Target, a protein-tyrosine phosphatase from Planococcaceae: MKIFFVCTGNTCRSPMAEAILAAKGSSGIEVRSAGIFAGAAPLSENAQAVLAEQNIAFSHMAKPVKPEDVQWANLILTMTAGHRNILMQSYPEAASRIYTLKEFVDGSREDVSDPYGGSLSTYRQTFDELNQLIDKLVDKIEKE

Starting design, a 66-residue minibinder: QPSRIRRYMEVGNDNGGELATVPVFDVPEDDPEEEQEWSLDATESLAREVERHMGVRVDVRVEIVN

Backbone model:
Amino acid sequence: MKIFFVCTGNTCRSPMAEAILAAKGSSGIEVRSAGIFAGAAPLSENAQAVLAEQNIAFSHMAKPVKPEDVQWANLILTMTAGHRNILMQSYPEAASRIYTLKEFVDGSREDVSDPYGGSLSTYRQTFDELNQLIDKLVDKIEKE
Amino acid sequence: QPSRIRRYMEVGNDNGGELATVPVFDVPEDDPEEEQEWSLDATESLAREVERHMGVRVDVRVEIVN
């Protein structure tokens, strides 16, 4: 199962989601992340700090969404409905494979909160939210 | 045959210069009002997020396309 996480800048939410899923070590799951408006930037300092607190080793440089990533993915999971909508518009052939993360795991219309510019405490909250959602994601994928 | 309502973002710098126009999502004009409001709210939230991340001005625009 090839999972592709998408957010805005690929320095906060989507790389933390990638790191969390990769750290679970689930056989048969491959993961990537990218940003719709990503520049060449490292993982944010607070995201790095939270991953280190959780003993998750992760090296990352932000990258933009590319057609190759969309083609590669079996499932595209965005942090927000806005991300989902712009990807569906840009890649209509993939529309049936694009969901928000919360929609896919919970059927919720809510977004994953953007921690950008926030405190370390804000990033911890986002990490905890992502970790719970990704546990549900793994459970859903492993069902037949 | 309903017209479509296009949501797009006009991205500019703080000096009012235009950097880009980004189409976000088209919806049928006859979609339920709740769905149209939800999709517009999603576009507005994305616009505010892009402003924070990139230090740019983002205006959400709406137009009818046939």

The site ran from the target's loop residues T8, F37, D114 and Y116, and the nearby R13, across to a helical stretch from A81 to Q89, with R109 alongside. The binder's helix placed E49, R52 and H53 among T8, R13, D114 and Y116, while its E35, W38, A42 and L46 met R109, A81 and G82. Binder residues M9, V22, V50 and M54 gathered around the target's F37, and V24, F25 and D26 on the second strand lay along N85 to Q89.

All structures and binding effects described here were computed, and none was measured in an experiment.

## Mutant 1: E49K

E49K, in the binder's helix, was predicted to be severely damaging. The glutamate had formed a salt bridge with the target's R13, hydrogen-bonded to T8 and H83, and packed against T8 and D114. With lysine, the model could not place the binder reliably. Although the change removed a like-charge pairing with D114, it probably set a positive charge against R13. The starting design was kept.

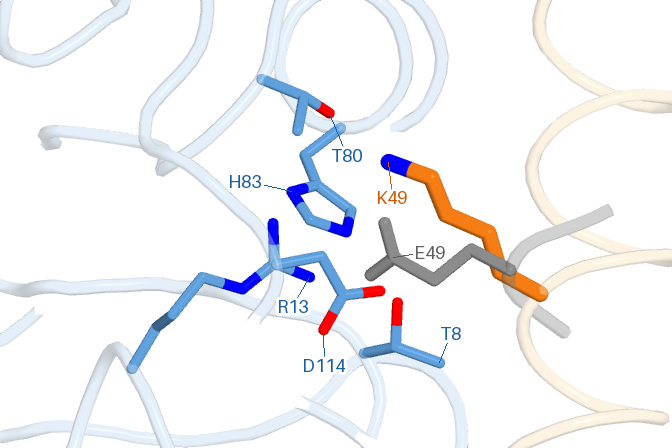
E49K near the target's T8, R13, T80, H83 and D114, with the old side chain in gray, the new one in orange and target residues in blue. Each close-up shows one of several predicted models, with close polar atoms joined by dashes; the discussion ignores those that don't recur across predictions.

## Mutant 2: F25Y+S39P

F25Y+S39P ranked worse than the starting design and was dropped. On the second strand, F25 had rested on the target's N85 and M88, whereas tyrosine only grazed N85 and Q89. In the helix, S39 had brushed N85, and proline made no lasting contact. The binder's D26 also lost its hydrogen bond to Q89, and its E35 lost the salt bridge to R109. Proline may have distorted the helix, but either change could have been responsible.

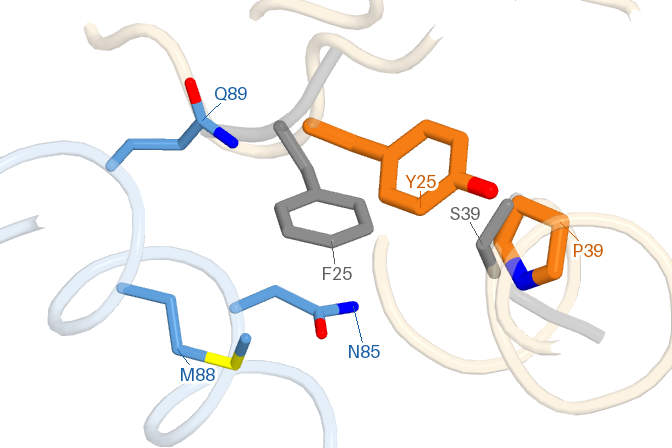
F25Y+S39P with the target's N85, M88 and Q89.

## Mutant 3: D41N+M54R

D41N+M54R was expected to enhance affinity and became the best design so far. Helix position 41 had no stable contact with the target as either residue. M54 had packed against the target's F37, and arginine kept that packing while adding a hydrogen bond to the F37 backbone. Its long aliphatic stem and polar tip suit an aromatic ring with a backbone carbonyl nearby. Elsewhere, the binder's R52 gained packing on Y116 and its F25 left M88. The new hydrogen bond was a plausible source of the gain, though neither change was tested alone.

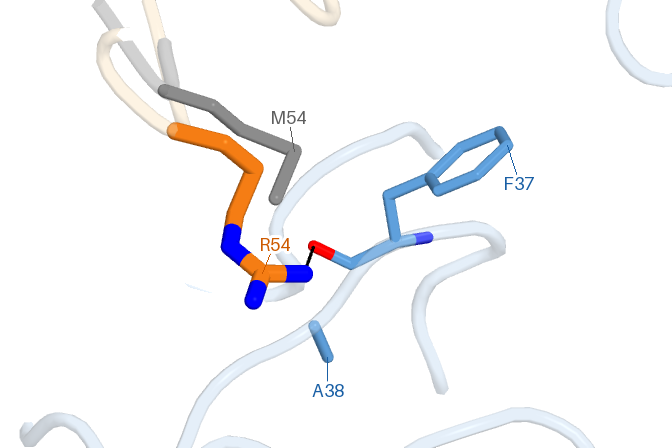
M54R beside the target's F37 and A38.

## Mutant 4: V24Y

With V24Y, predicted affinity was lower than for the best design so far. This second-strand valine had packed against the target's I86, and the larger tyrosine lay on Q89 instead. The binder's M9 and V22 came off F37 and its D26 lost the bond to Q89, while its L19 reached F37 and its A20 gained packing on P64 and a backbone hydrogen bond with I36. The ring seemed to shift the strands into a less favorable arrangement.

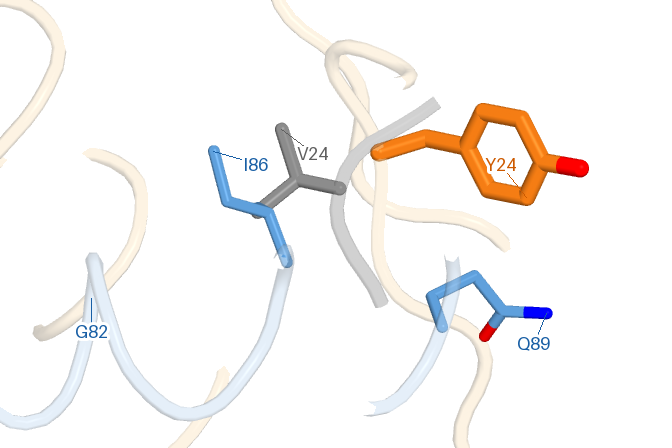
V24Y with the target's G82, I86 and Q89.

## Mutant 5: V24R

V24R ranked far worse. Arginine gave up valine's packing on the target's I86 and made only glancing contact with Q89. The binder's D26 bond to Q89 and R52 packing on Y116 disappeared too. A long, charged side chain was probably a poor substitute for a compact one against a hydrophobic neighbor.

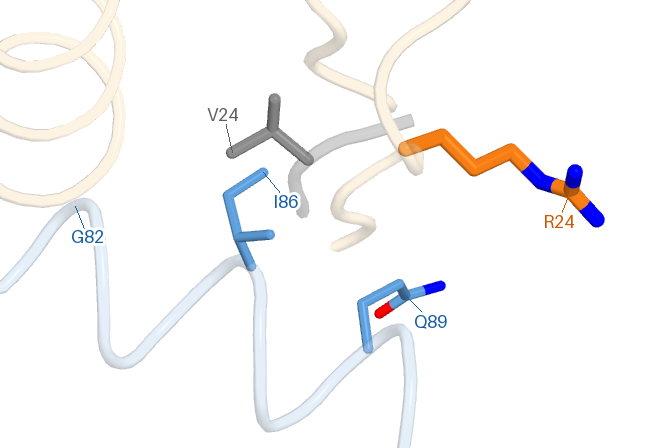
V24R with the target's G82, I86 and Q89.

## Mutant 6: E49M+H53F

E49M+H53F was much less likely to bind, by the model. In the best design so far, E49 paired with the target's R13 and hydrogen-bonded to T8, while H53, a helical turn away, hydrogen-bonded to D114 and packed against T8, D114 and Y116. No dependable complex emerged for the mutant. Neither replacement could supply those polar bonds, which suggested that hydrophobic bulk was not enough here, although the two losses could not be separated.

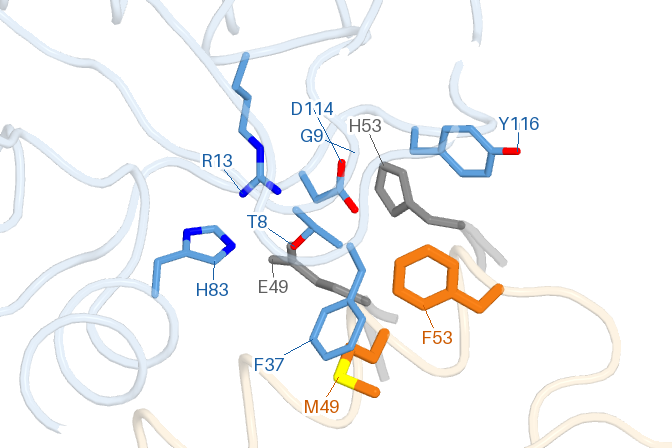
E49M+H53F laid onto the earlier design's pose, with the target's T8, G9, R13, F37, H83, D114 and Y116.

## Mutant 7: F25L+V50A

F25L+V50A was expected to reduce affinity. Leucine still packed against the target's N85, alanine in the helix still met F37, and the binder's L46 gained contact with F37. The contacts thus offered no clear explanation, though both smaller side chains may have buried less surface.

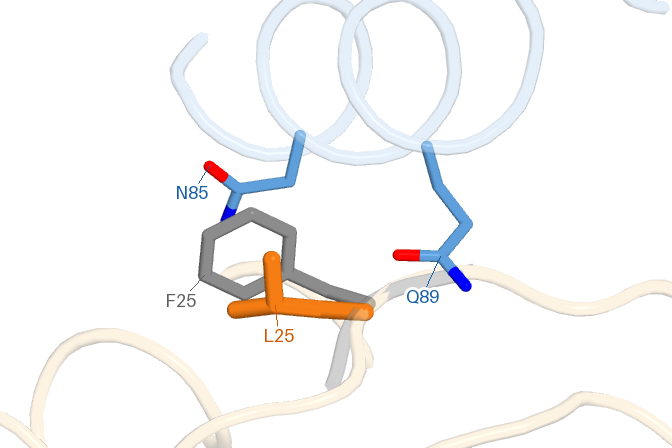
F25L with the target's N85 and Q89.

## Mutant 8: F25L+S39D

Predicted affinity was also lower for F25L+S39D. Leucine again kept the packing on the target's N85, and aspartate skimmed N85 much as serine had. The binder's V22 gained I86, but its D26 lost the bond to Q89, E49 its packing on T8, and R52 its packing on Y116. That F25L appeared in both this mutant and the previous one hinted at a preference for phenylalanine without isolating it.

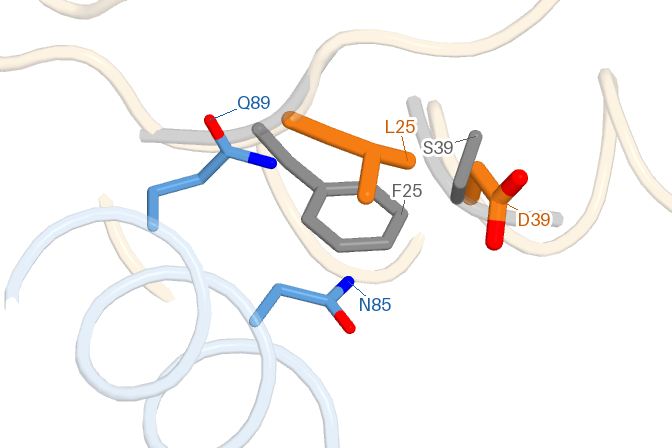
F25L+S39D with the target's N85 and Q89.

## Mutant 9: N15P+R54P

N15P+R54P was predicted to be highly damaging. Loop position 15 made no persistent target contact before or after. Proline at helix position 54 lost both the packing and the hydrogen bond that arginine had made with the target's F37. The binder's V22, P23 and V24 gained contacts with I86, Q89 and G82 respectively, while its D26 lost the bond to Q89, A42 left A81 and H53 left T8. Losing the grip on F37, perhaps with a disturbed helix, was the likelier cause, but N15P could have contributed.

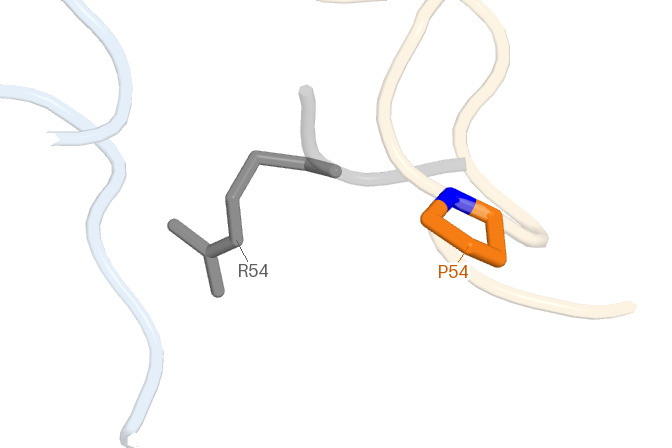
R54P, with the old binder laid onto the new pose and no target residue close enough to be drawn.

## Mutant 10: P28D

P28D ranked far below the best design so far. Neither proline nor aspartate at this second-strand position held a contact with the target, yet the binder's D26 bond to Q89 and R52 packing on Y116 were lost. Those losses did not readily explain so large a drop. Proline may have restrained the backbone, or aspartate may have added repulsion to an already acidic stretch of the binder.

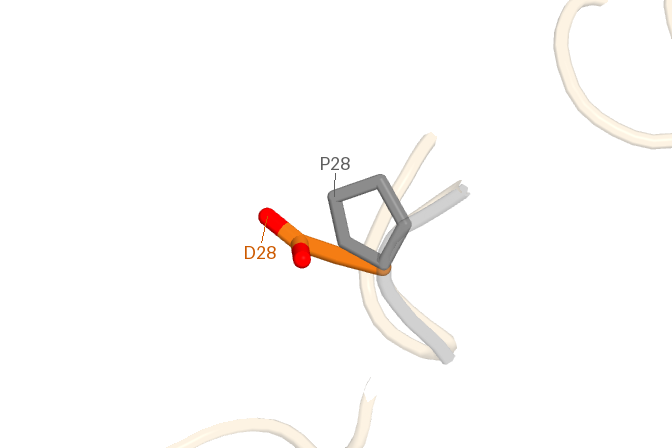
P28D, with no target residue close enough to be drawn.

## Mutant 11: R6Q+A42V

R6Q+A42V was predicted to be tolerated, ranking about level with the best design so far, and was not carried forward. On the first strand, glutamine lost R6's faint contact with the target's Q89. In the helix, valine packed against A81 as alanine had, suggesting room for a slightly larger group. The binder's V22 gained I86, and the V24 backbone replaced D26 as the hydrogen-bonding partner of Q89.

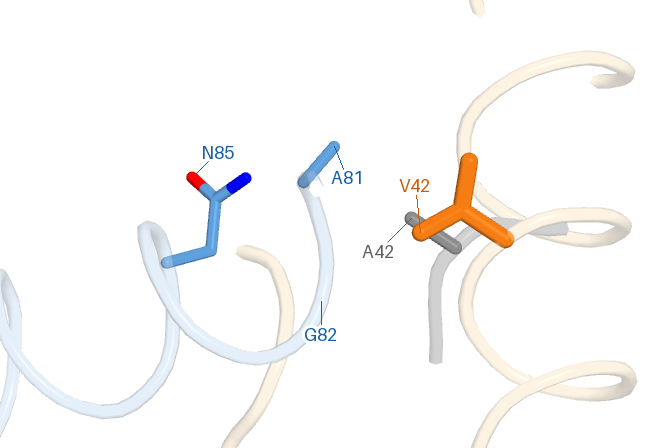
A42V with the target's A81, G82 and N85.

## Mutant 12: F25P+E35L

The model rated F25P+E35L far less likely to bind. F25 had packed against the target's N85, and E35 in the helix had formed a salt bridge with R109. The mutant's position on the target was too uncertain to assign contacts. Proline fits poorly in a strand and leucine cannot pair with a charge, so either change could have done the harm.

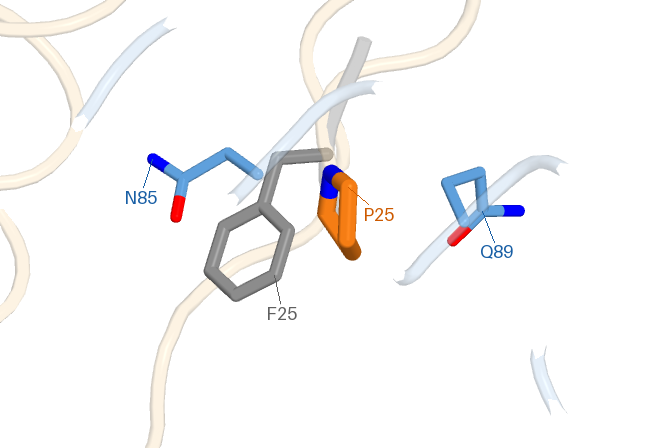
F25P with the target's N85 and Q89.

## Mutant 13: V50Q

V50Q was expected to reduce affinity sharply. Glutamine kept valine's packing on the target's F37 and added a hydrogen bond to T8. The binder's E49 also gained a bond to H83, its V22 reached I86, and its V24 backbone took over Q89 from D26. However, its R54 lost the bond to the F37 backbone and A42 left A81. The longer polar side chain may have crowded the group around F37, at a cost the new bonds did not repay.

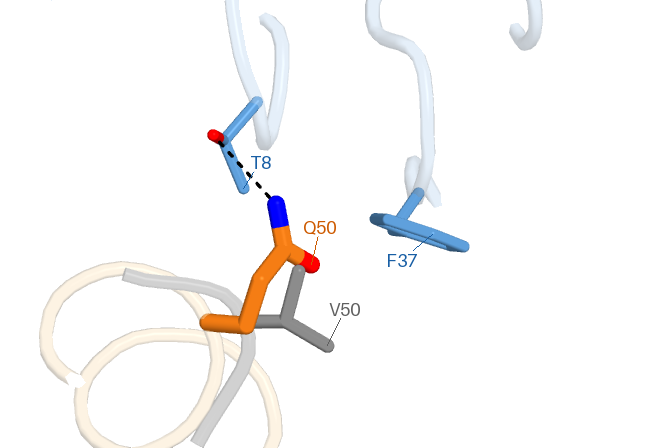
V50Q with the target's T8 and F37.

## Mutant 14: R6L+V24I

R6L+V24I ranked much worse. Leucine lost R6's slight contact with the target's Q89, and isoleucine packed against N85 instead of I86. The binder's V22 picked up I86, but its L46 left that residue, E49 lost packing on T8, and D26 lost its bond to Q89. Even one extra carbon at position 24 may have spoiled the fit, though R6L could have shared the blame.

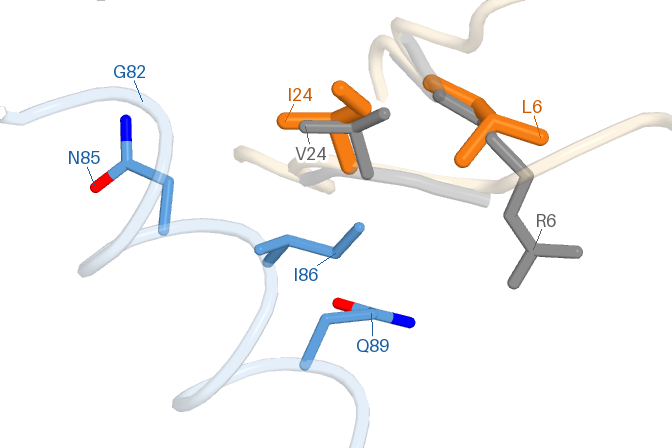
R6L+V24I with the target's G82, N85, I86 and Q89.

## Mutant 15: R6Y+V24A

For R6Y+V24A, predicted affinity was far lower. R6 had only grazed the target's Q89 and V24 had packed against I86, but the mutant yielded no trustworthy binding pose. Alanine may have been too short to fill valine's place, and the effect of the tyrosine remained unresolved.

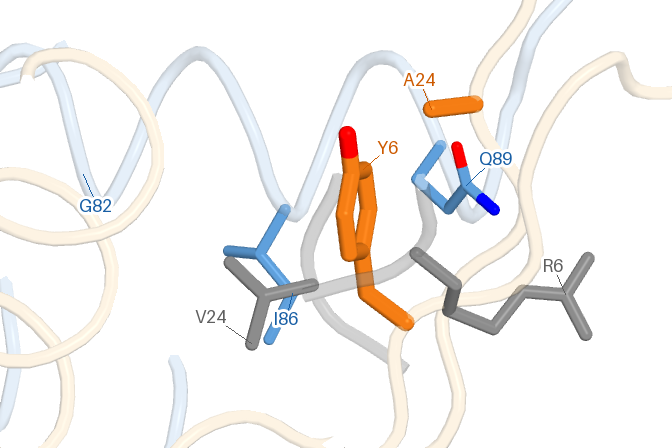
R6Y+V24A laid onto the earlier design's pose, with the target's G82, I86 and Q89.

## Mutant 16: G12R

G12R was predicted to be advantageous and joined D41N+M54R in the best design so far. This first-strand position had no stable target contact as either residue. The binder's V22 gained packing on the target's I86, and its V24 gained packing on G82 and a backbone hydrogen bond to Q89. Meanwhile its D26 lost the bond to Q89, A42 left A81 and L46 left I86. Similar shifts had occurred in mutants that ranked no better, so the contacts did not explain the gain. Replacing a flexible glycine may have steadied the strand.

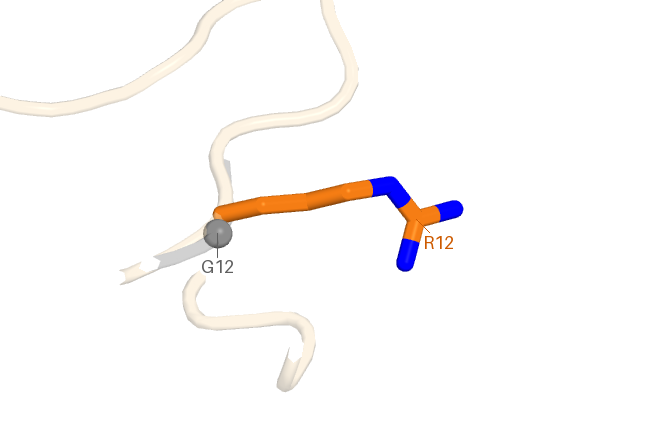
G12R, with no target residue close enough to be drawn.

## Mutant 17: N13D

N13D left predicted affinity essentially unchanged and was not kept. Neither residue at this binder loop position held a contact with the target, and the rest of the interface stayed the same, consistent with an exposed spot that could accept a charge.

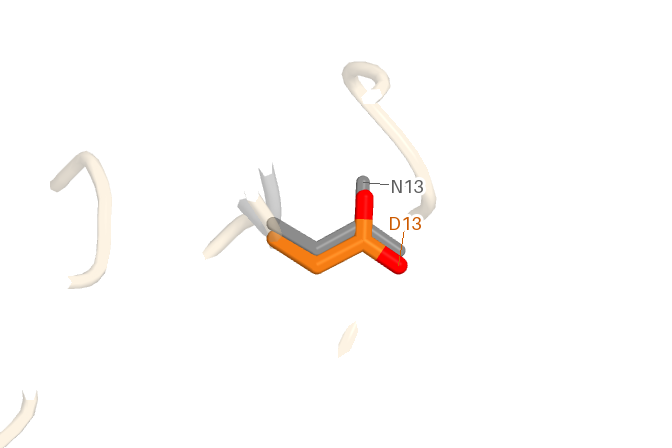
N13D, with no target residue close enough to be drawn.

## Mutant 18: V24T

V24T was expected to reduce affinity greatly. Valine had packed against the target's G82 and I86 and bonded to Q89 through its backbone, whereas threonine only brushed N85, I86 and Q89. The binder's F25, A42 and L46 regained M88, A81 and I86 respectively, but its R52 lost packing on Y116 and its R54 lost packing on F37. Since threonine is close to valine in shape, the result suggested that the position needed hydrophobic character as well as the right size.

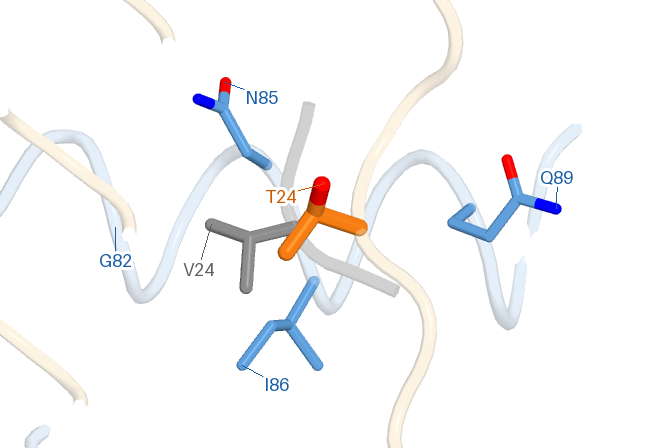
V24T with the target's G82, N85, I86 and Q89.

## The final design

The best design overall carried G12R+D41N+M54R. It ranked far better than the start, and its interface was predicted with confidence.

Final sequence: QPSRIRRYMEVRNDNGGELATVPVFDVPEDDPEEEQEWSLNATESLAREVERHRGVRVDVRVEIVN

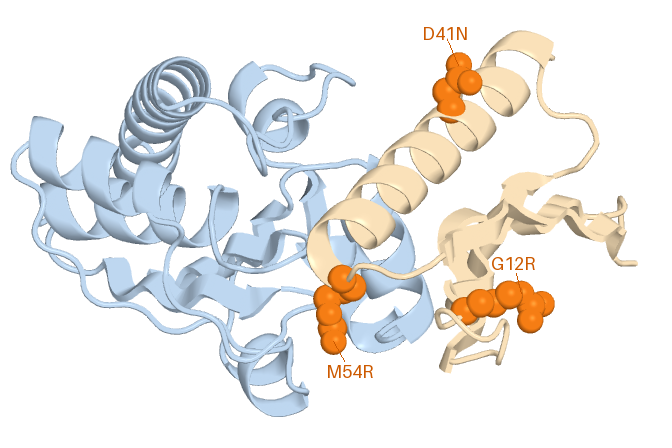
The whole final complex, with the target in pale blue, the binder in pale orange and the side chains that differ from the start as orange spheres.

## What the target wants

The predictions favored a polar helix face toward the target's T8, R13, D114 and Y116: glutamate at binder position 49 for R13 and T8, histidine at 53 for D114, and arginine at 52 for D114 and Y116. Around the target's F37, they favored packing from M9, V22 and a compact valine at 50, with an arginine at 54 that also reached the backbone.

Along the target's helical stretch, the model preferred valine at binder position 24 against G82 and I86, since every mutant that replaced it ranked worse. Phenylalanine at 25 and the E35 salt bridge to R109 also appeared worth keeping, though both were changed only in pairs. The binder's W38 and L46 completed this surface but were never varied. Away from the interface, arginine at 12 and proline at 28 were favored.

The predictions argued against a positive charge at 49, hydrophobic replacement of 49 and 53 together, and polar or bulky residues at 24, as well as glutamine at 50. Every mutant that introduced a proline also ranked worse, though always with a second change present. Extra hydrogen bonds did not ensure higher predicted affinity when established contacts were lost.